Side-chain swaps in a minibinder for a Gemmata phage tail assembly chaperone

The target is a phage tail assembly chaperone from Gemmata.

Target sequence: MTKDDVLRAARGKPVPFEFDGFTCLLRPLSYGERQELFAWGREHAQEQGSGLALQGRLVLMALCDETGVALLEPTDLNQFGGPLVDAIALEITRRNGLDGQGSGEPGKGQSPTTPS

Starting minibinder: NSPEEIQNEEIREMAIAMLPNLAKEFGLSEELYQKFLSILENPPLPKAFHVFLKTIVEIKRIHAARQ

Backbone model:
Amino acid sequence: MTKDDVLRAARGKPVPFEFDGFTCLLRPLSYGERQELFAWGREHAQEQGSGLALQGRLVLMALCDETGVALLEPTDLNQFGGPLVDAIALEITRRNGLDGQGSGEPGKGQSPTTPS
Amino acid sequence: NSPEEIQNEEIREMAIAMLPNLAKEFGLSEELYQKFLSILENPPLPKAFHVFLKTIVEIKRIHAARQ
């Protein structure tokens, strides 16, 4: 087992997602990717188009090939139907515990629980 | 406050800051804007990001229904 094997396992494997006949692989966001996403969002929050850009960035980070490497470039999402982008983004939040399932009670010092 | 609660509050603030441009981009009435603002101001902890993404989806759906 190599260091790369350990790090890949720690980040989580790509897992299939299916919506309305479309299939893809979604992986968990890394710690750094989550921090980068939210830092970007806060920095650009008042810019025109930032909400949709945030949604798109979430999808581009998580949608991957079988080795976990990002599959798409930003302009590729222009070809996706809006409902498909929406479904993928919401599923990513569920899989990363961003829908509140990893919530701890105040003062317990517990780690987030990943729902996926 | 836990790290998760702090992150949730930061996301809430981000979402509220993004809403005016979303409202403009999708032509939300003032009534709808205030409705979504109220939702984003009071999300169940720690669901702020999920609530925000659902809000984006609903805004897009309302806009599409008007086409």

All structures and binding effects described here come from computation, not from measurement.

Variant 1. The starting binder, which is the first incumbent (the best design so far), receives I to A at position 11 and K to L at position 60. I11, in helix 1, packs against target F38. K60, in helix 3, touches target L52, hydrogen-bonds to Q55 and forms a salt bridge with D86. Predicted affinity shows a steep decline from the incumbent. The binder shifts, with A11 still on target F38 and L60 against Q55, A89 and L90. Losing the lysine's polar bonds is a plausible cause, but neither swap is isolated.

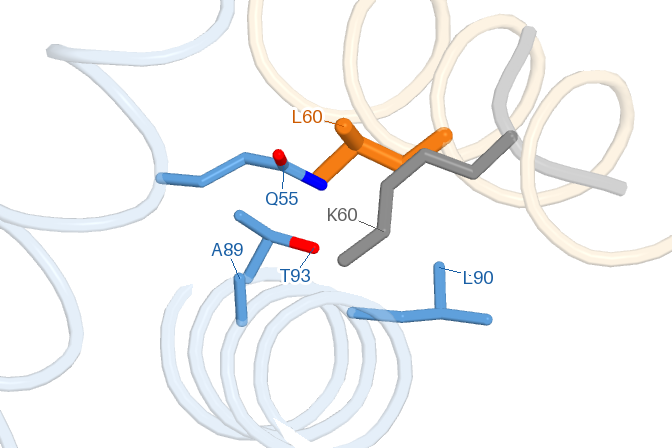
K to L at position 60 near target Q55, A89, L90 and T93, with the old binder laid onto the new pose (old side chain gray, new orange, target residues blue). Each close-up shows one of several predicted models, with close polar atoms joined by dashes; only those that persist from model to model count as bonds in the text.

Variant 2. The swap is L to M at position 22 in helix 1, where leucine grazes target G51 and L52. Afterward, the predicted affinity is lower. M22 brushes only G51, and binder L53 loses contact with target T93. Leucine's branched shape may help support the binder's fold.

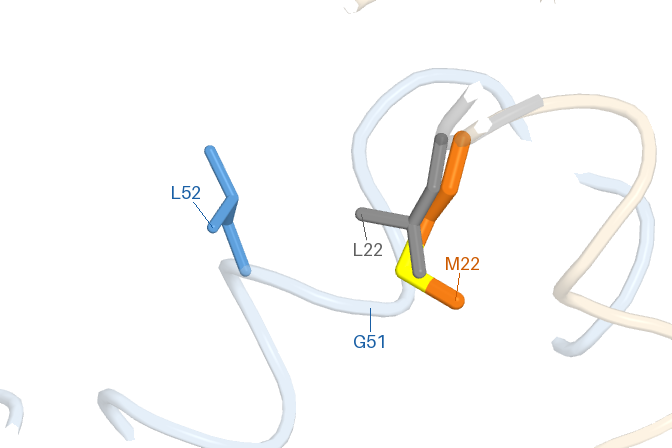
L to M at position 22, with target G51 and L52.

Variant 3. The swap is F to I at position 52 in helix 3, where the ring rests on target L54. Predicted binding worsens sharply. I52 hardly reaches L54, and binder E10, M14 and M18 each lose a contact, suggesting that the ring also helps seat helix 1.

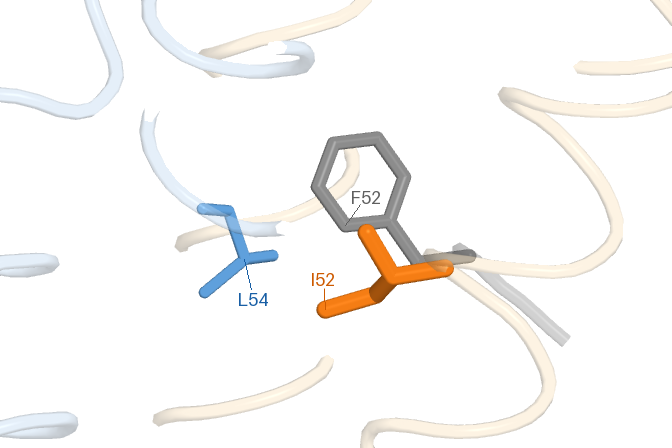
F to I at position 52, with target L54.

Variant 4. The swap is F to Y at position 26 in helix 1, which lies against target L52. Compared with the incumbent, predicted binding is worse. Y26 keeps only a marginal contact with L52, perhaps because its hydroxyl is awkward to accommodate in a nonpolar spot.

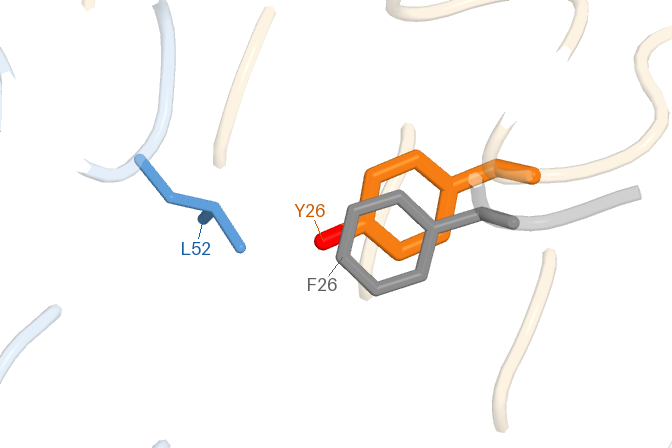
F to Y at position 26, with target L52.

Variant 5. The swap is L to A at position 22, replacing the leucine that skims target G51 and L52. The prediction classes it as strongly affinity-reducing. No reliable binding arrangement emerges. Such light contacts hardly explain so large an effect, which points to a structural role within the binder.

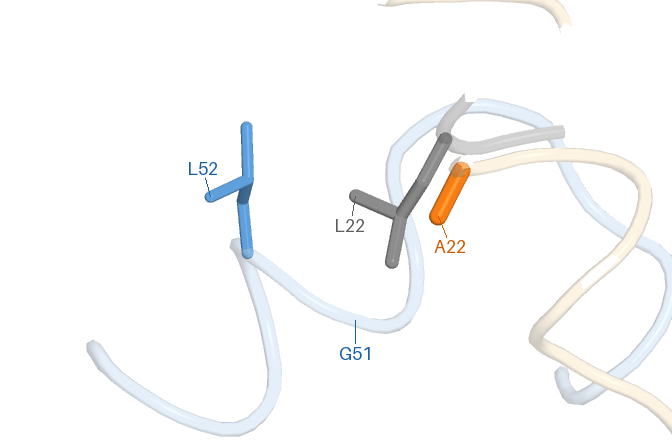
L to A at position 22, with target G51 and L52.

Variant 6. The swap is L to P at position 53 in helix 3, which contacts target A89 and T93. Predicted affinity falls far below the incumbent's. P53 lies against target L58 and T93. Proline lacks the backbone hydrogen needed for helical bonding and probably distorts this helix.

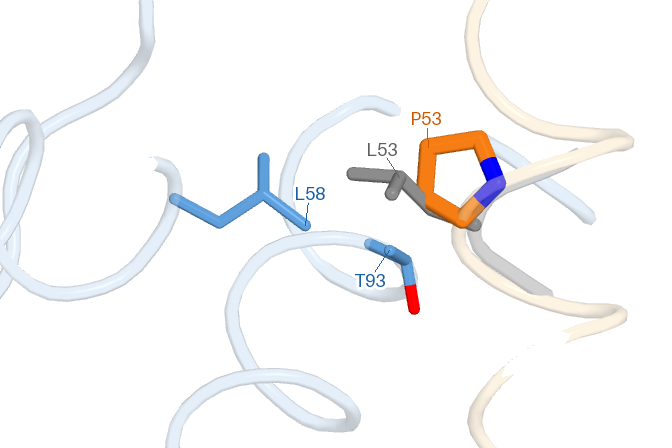
L to P at position 53 near target L58 and T93, with the old binder laid onto the new pose.

Variant 7. The swap is F to V at position 26, replacing the ring on target L52. The expected affinity is then much lower. V26 makes no lasting target contact, and binder N21 loses its packing on target Q48. Valine appears too short to span the gap.

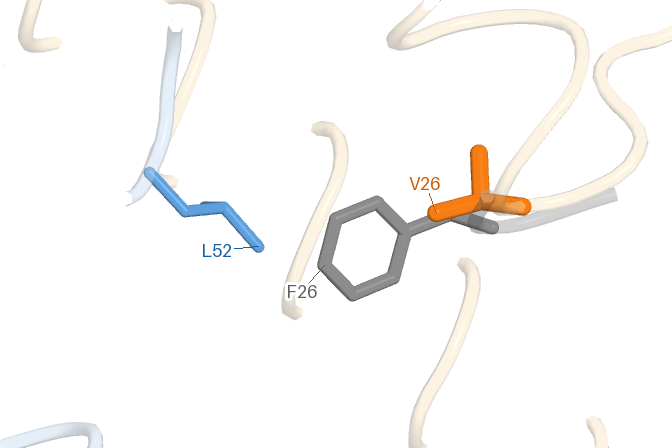
F to V at position 26, with target L52.

Variant 8. The swaps are E to M at position 4 and E to T at position 10, both in helix 1. E4 has no regular target contact, while E10 forms a salt bridge with target R42. Modelled binding worsens. M4 remains out of contact, and T10 touches R42 without pairing with its charge. The lost bridge is the likelier cause, though the swaps are not separated.

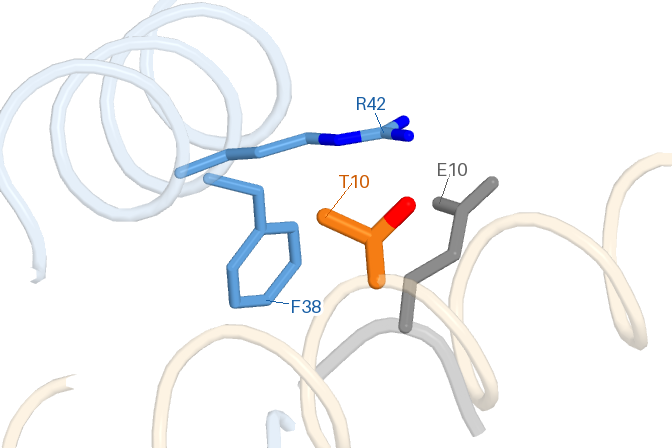
E to T at position 10, with target F38 and R42.

Variant 9. The swap is N to K at position 21 in helix 1. The asparagine hydrogen-bonds to the backbone of target Q46 and E47 and touches Q48. Against the incumbent, predicted binding is far worse. K21 merely rests on Q46. A short amide seems to match this loop's backbone in a way that a long, flexible lysine cannot.

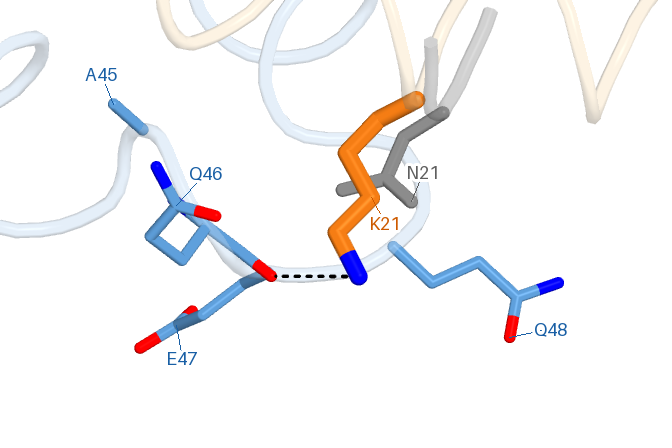
N to K at position 21, with target A45, Q46, E47 and Q48.

Variant 10. The swaps are A to V at position 17 and L to N at position 22, both in helix 1. A17 lightly touches target A45 and Q46, as L22 does G51 and L52. The pair is predicted to be strongly affinity-reducing. The complex cannot be modelled with confidence. A polar residue at 22 may unsettle the fold, or valine may crowd the target.

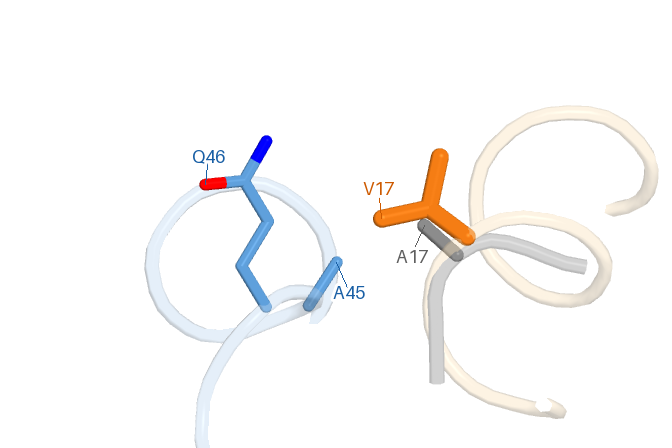
A to V at position 17, with target A45 and Q46.

Variant 11. The swap is L to A at position 53, where leucine meets target A89 and T93. Computed affinity declines from the incumbent. A53 retains only T93, so this site probably needs a longer nonpolar side chain.

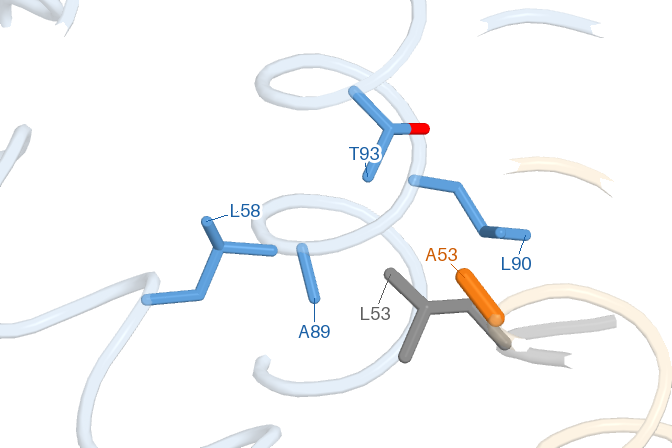
L to A at position 53, with target L58, A89, L90 and T93.

Variant 12. The swap is K to N at position 60, replacing the lysine that engages target L52, Q55 and D86. With it, the predicted affinity is lower. N60 hydrogen-bonds to D86 but gives up the salt bridge and the other contacts. Lysine's length and charge both seem useful here.

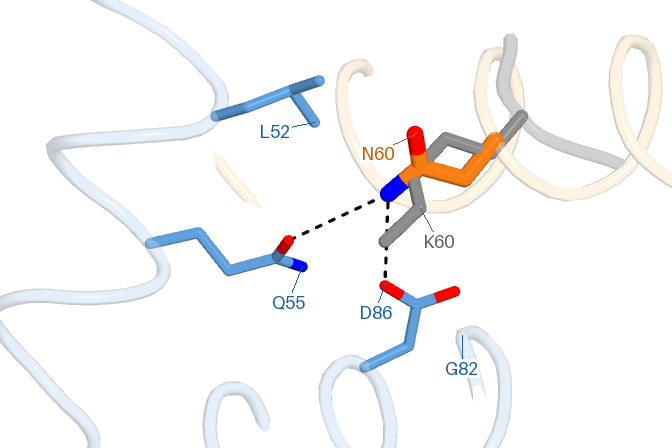
K to N at position 60, with target L52, Q55, G82 and D86.

Variant 13. The swaps are E to R at position 10 and E to M at position 25, both in helix 1. E10 pairs with target R42, while E25 touches target Q48 and hydrogen-bonds to the G49 backbone. Predicted binding worsens greatly. No dependable pose is found. R10 would face a like charge and M25 would forfeit the hydrogen bond, so either could be responsible.

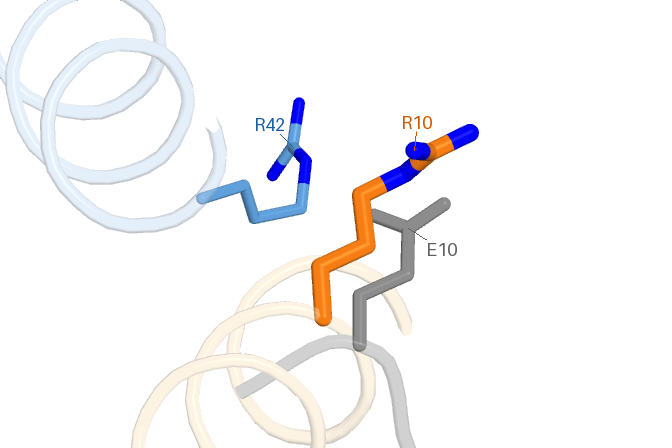
E to R at position 10 near target R42, with the variant laid onto the earlier design's pose.

Variant 14. The swap is V to A at position 57 in helix 3, which sits against target D86 and L90. Predicted binding is better than the incumbent's, and this variant takes its place. A57 keeps only the D86 contact, so added packing does not explain the gain. Alanine favors helices more than valine does and may also ease crowding beside the aspartate.

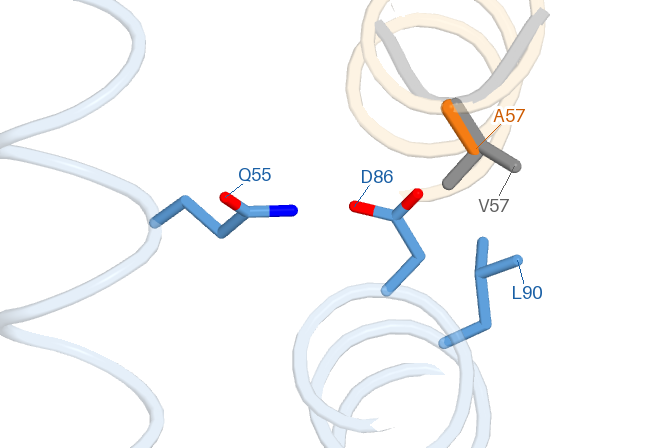
V to A at position 57, with target Q55, D86 and L90.

Variant 15. The swap is F to D at position 49 in helix 3, where the ring nestles among target L37, F38, L54, L58 and T93. The prediction marks it as strongly affinity-reducing. No trustworthy complex results. Aspartate removes the ring's broad packing and would bury a charge in a largely hydrophobic pocket, probably at high cost.

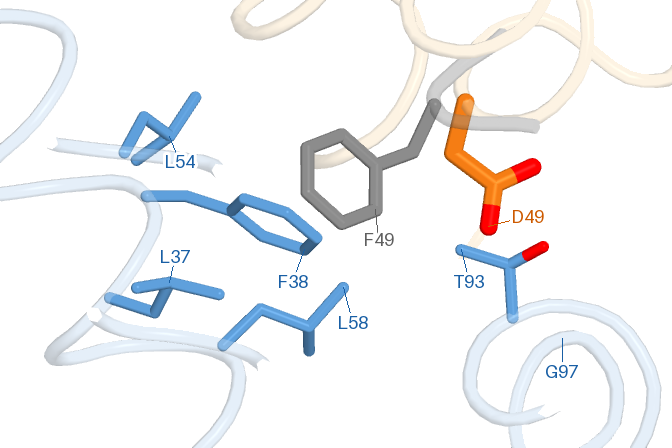
F to D at position 49 near target L37, F38, L54, L58, T93 and G97, with the variant laid onto the earlier design's pose.

Variant 16. The swap is L to M at position 53, where the incumbent's leucine packs against target A89. Predicted affinity shows an improvement, making this the new incumbent. M53 lightly touches target L54, Q55, L58, A89, L90 and T93, although binder H50 loses its hydrogen bond to T93. The flexible chain may fit the space between the target's helices better than leucine does.

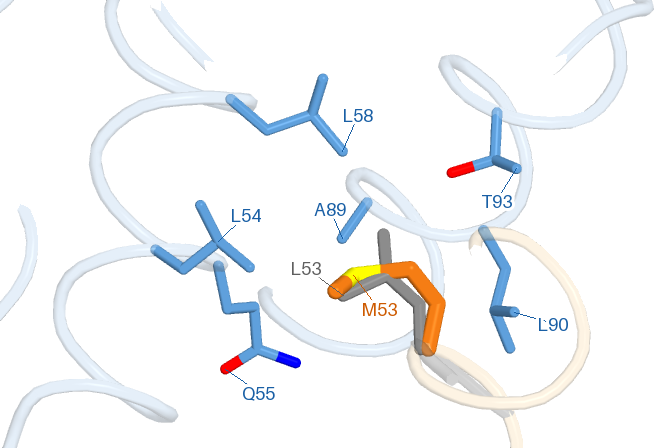
L to M at position 53, with target L54, Q55, L58, A89, L90 and T93.

Variant 17. The swap is M to D at position 18 in helix 1, which covers target G41, A45, S50 and L54. The expected affinity is then far lower. The binder has no well-defined placement. A short, charged side chain is probably unable to cover this mostly nonpolar patch.

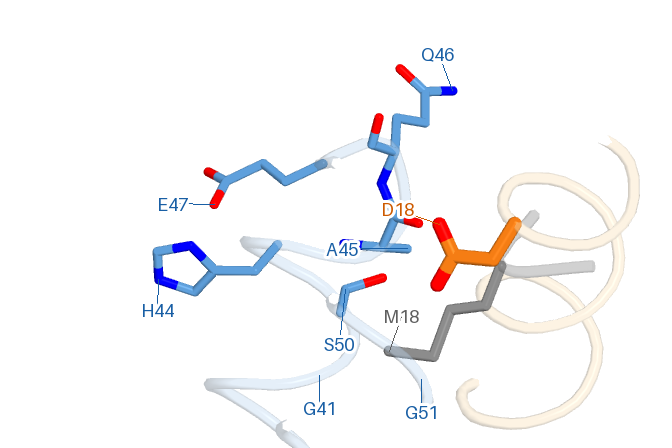
M to D at position 18 near target G41, H44, A45, Q46, E47, S50 and G51, with the variant laid onto the earlier design's pose.

Variant 18. The swaps are P to N at position 46 and K to A at position 47, in the loop before helix 3. P46 makes no persistent target contact, while K47 touches target L98 and D99. Predicted binding improves, and both swaps are kept. N46 forms a backbone-to-backbone hydrogen bond with target G100, and A47 stays against D99. Binder H50 regains its bond to target T93 and adds a backbone bond with L98. Replacing proline frees a backbone NH and may let the loops align, but neither swap can be credited alone.

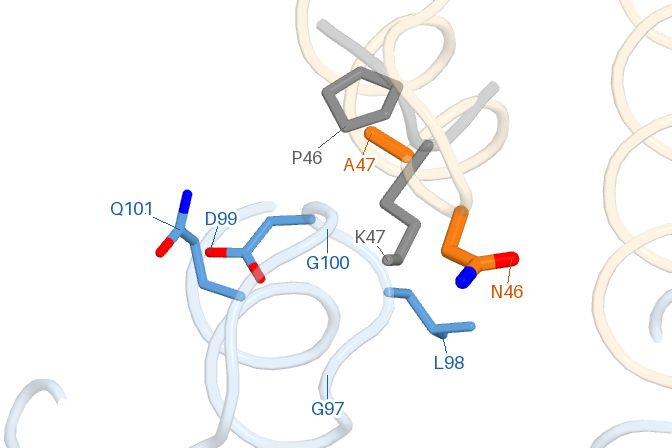
P to N at position 46 and K to A at position 47, with target G97, L98, D99, G100 and Q101.

Variant 18 is the best design overall, combining N46, A47, M53 and A57. Its interface is modelled with confidence, and it is predicted to bind far better than the starting design.

Final minibinder: NSPEEIQNEEIREMAIAMLPNLAKEFGLSEELYQKFLSILENPPLNAAFHVFMKTIAEIKRIHAARQ

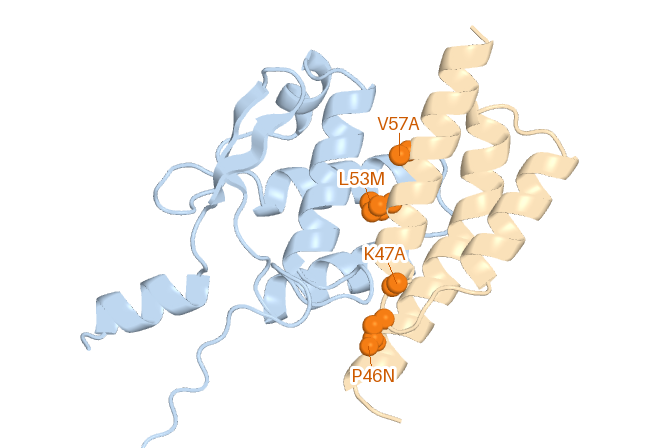
The whole final complex, with the target pale blue, the binder pale orange and side chains that differ from the start as orange spheres.

For this target, the predictions favor a hydrophobic center. Binder F49 fills the pocket lined by target L37, F38, L54 and L58, while binder M18 and F52 cover target L54 and binder F26 meets target L52. Position 53 does best with a long, flexible methionine, position 57 with a small alanine, and position 22 with leucine despite its sparse contacts.

Around that center, they favor matched polar groups: a lysine at binder position 60 for target Q55 and D86, and an asparagine at 21 for the backbone of target Q46 and E47. Glutamates at 10 and 25, facing target R42 and G49, and the N46 and A47 pair beside target D99 and G100 are also favored, though only on evidence from combined swaps. The changes to avoid are aspartate at 18 or 49, proline at 53, smaller side chains at 22, 26, 52 or 53, tyrosine at 26, and swaps that give up the polar bonds at 21 or 60.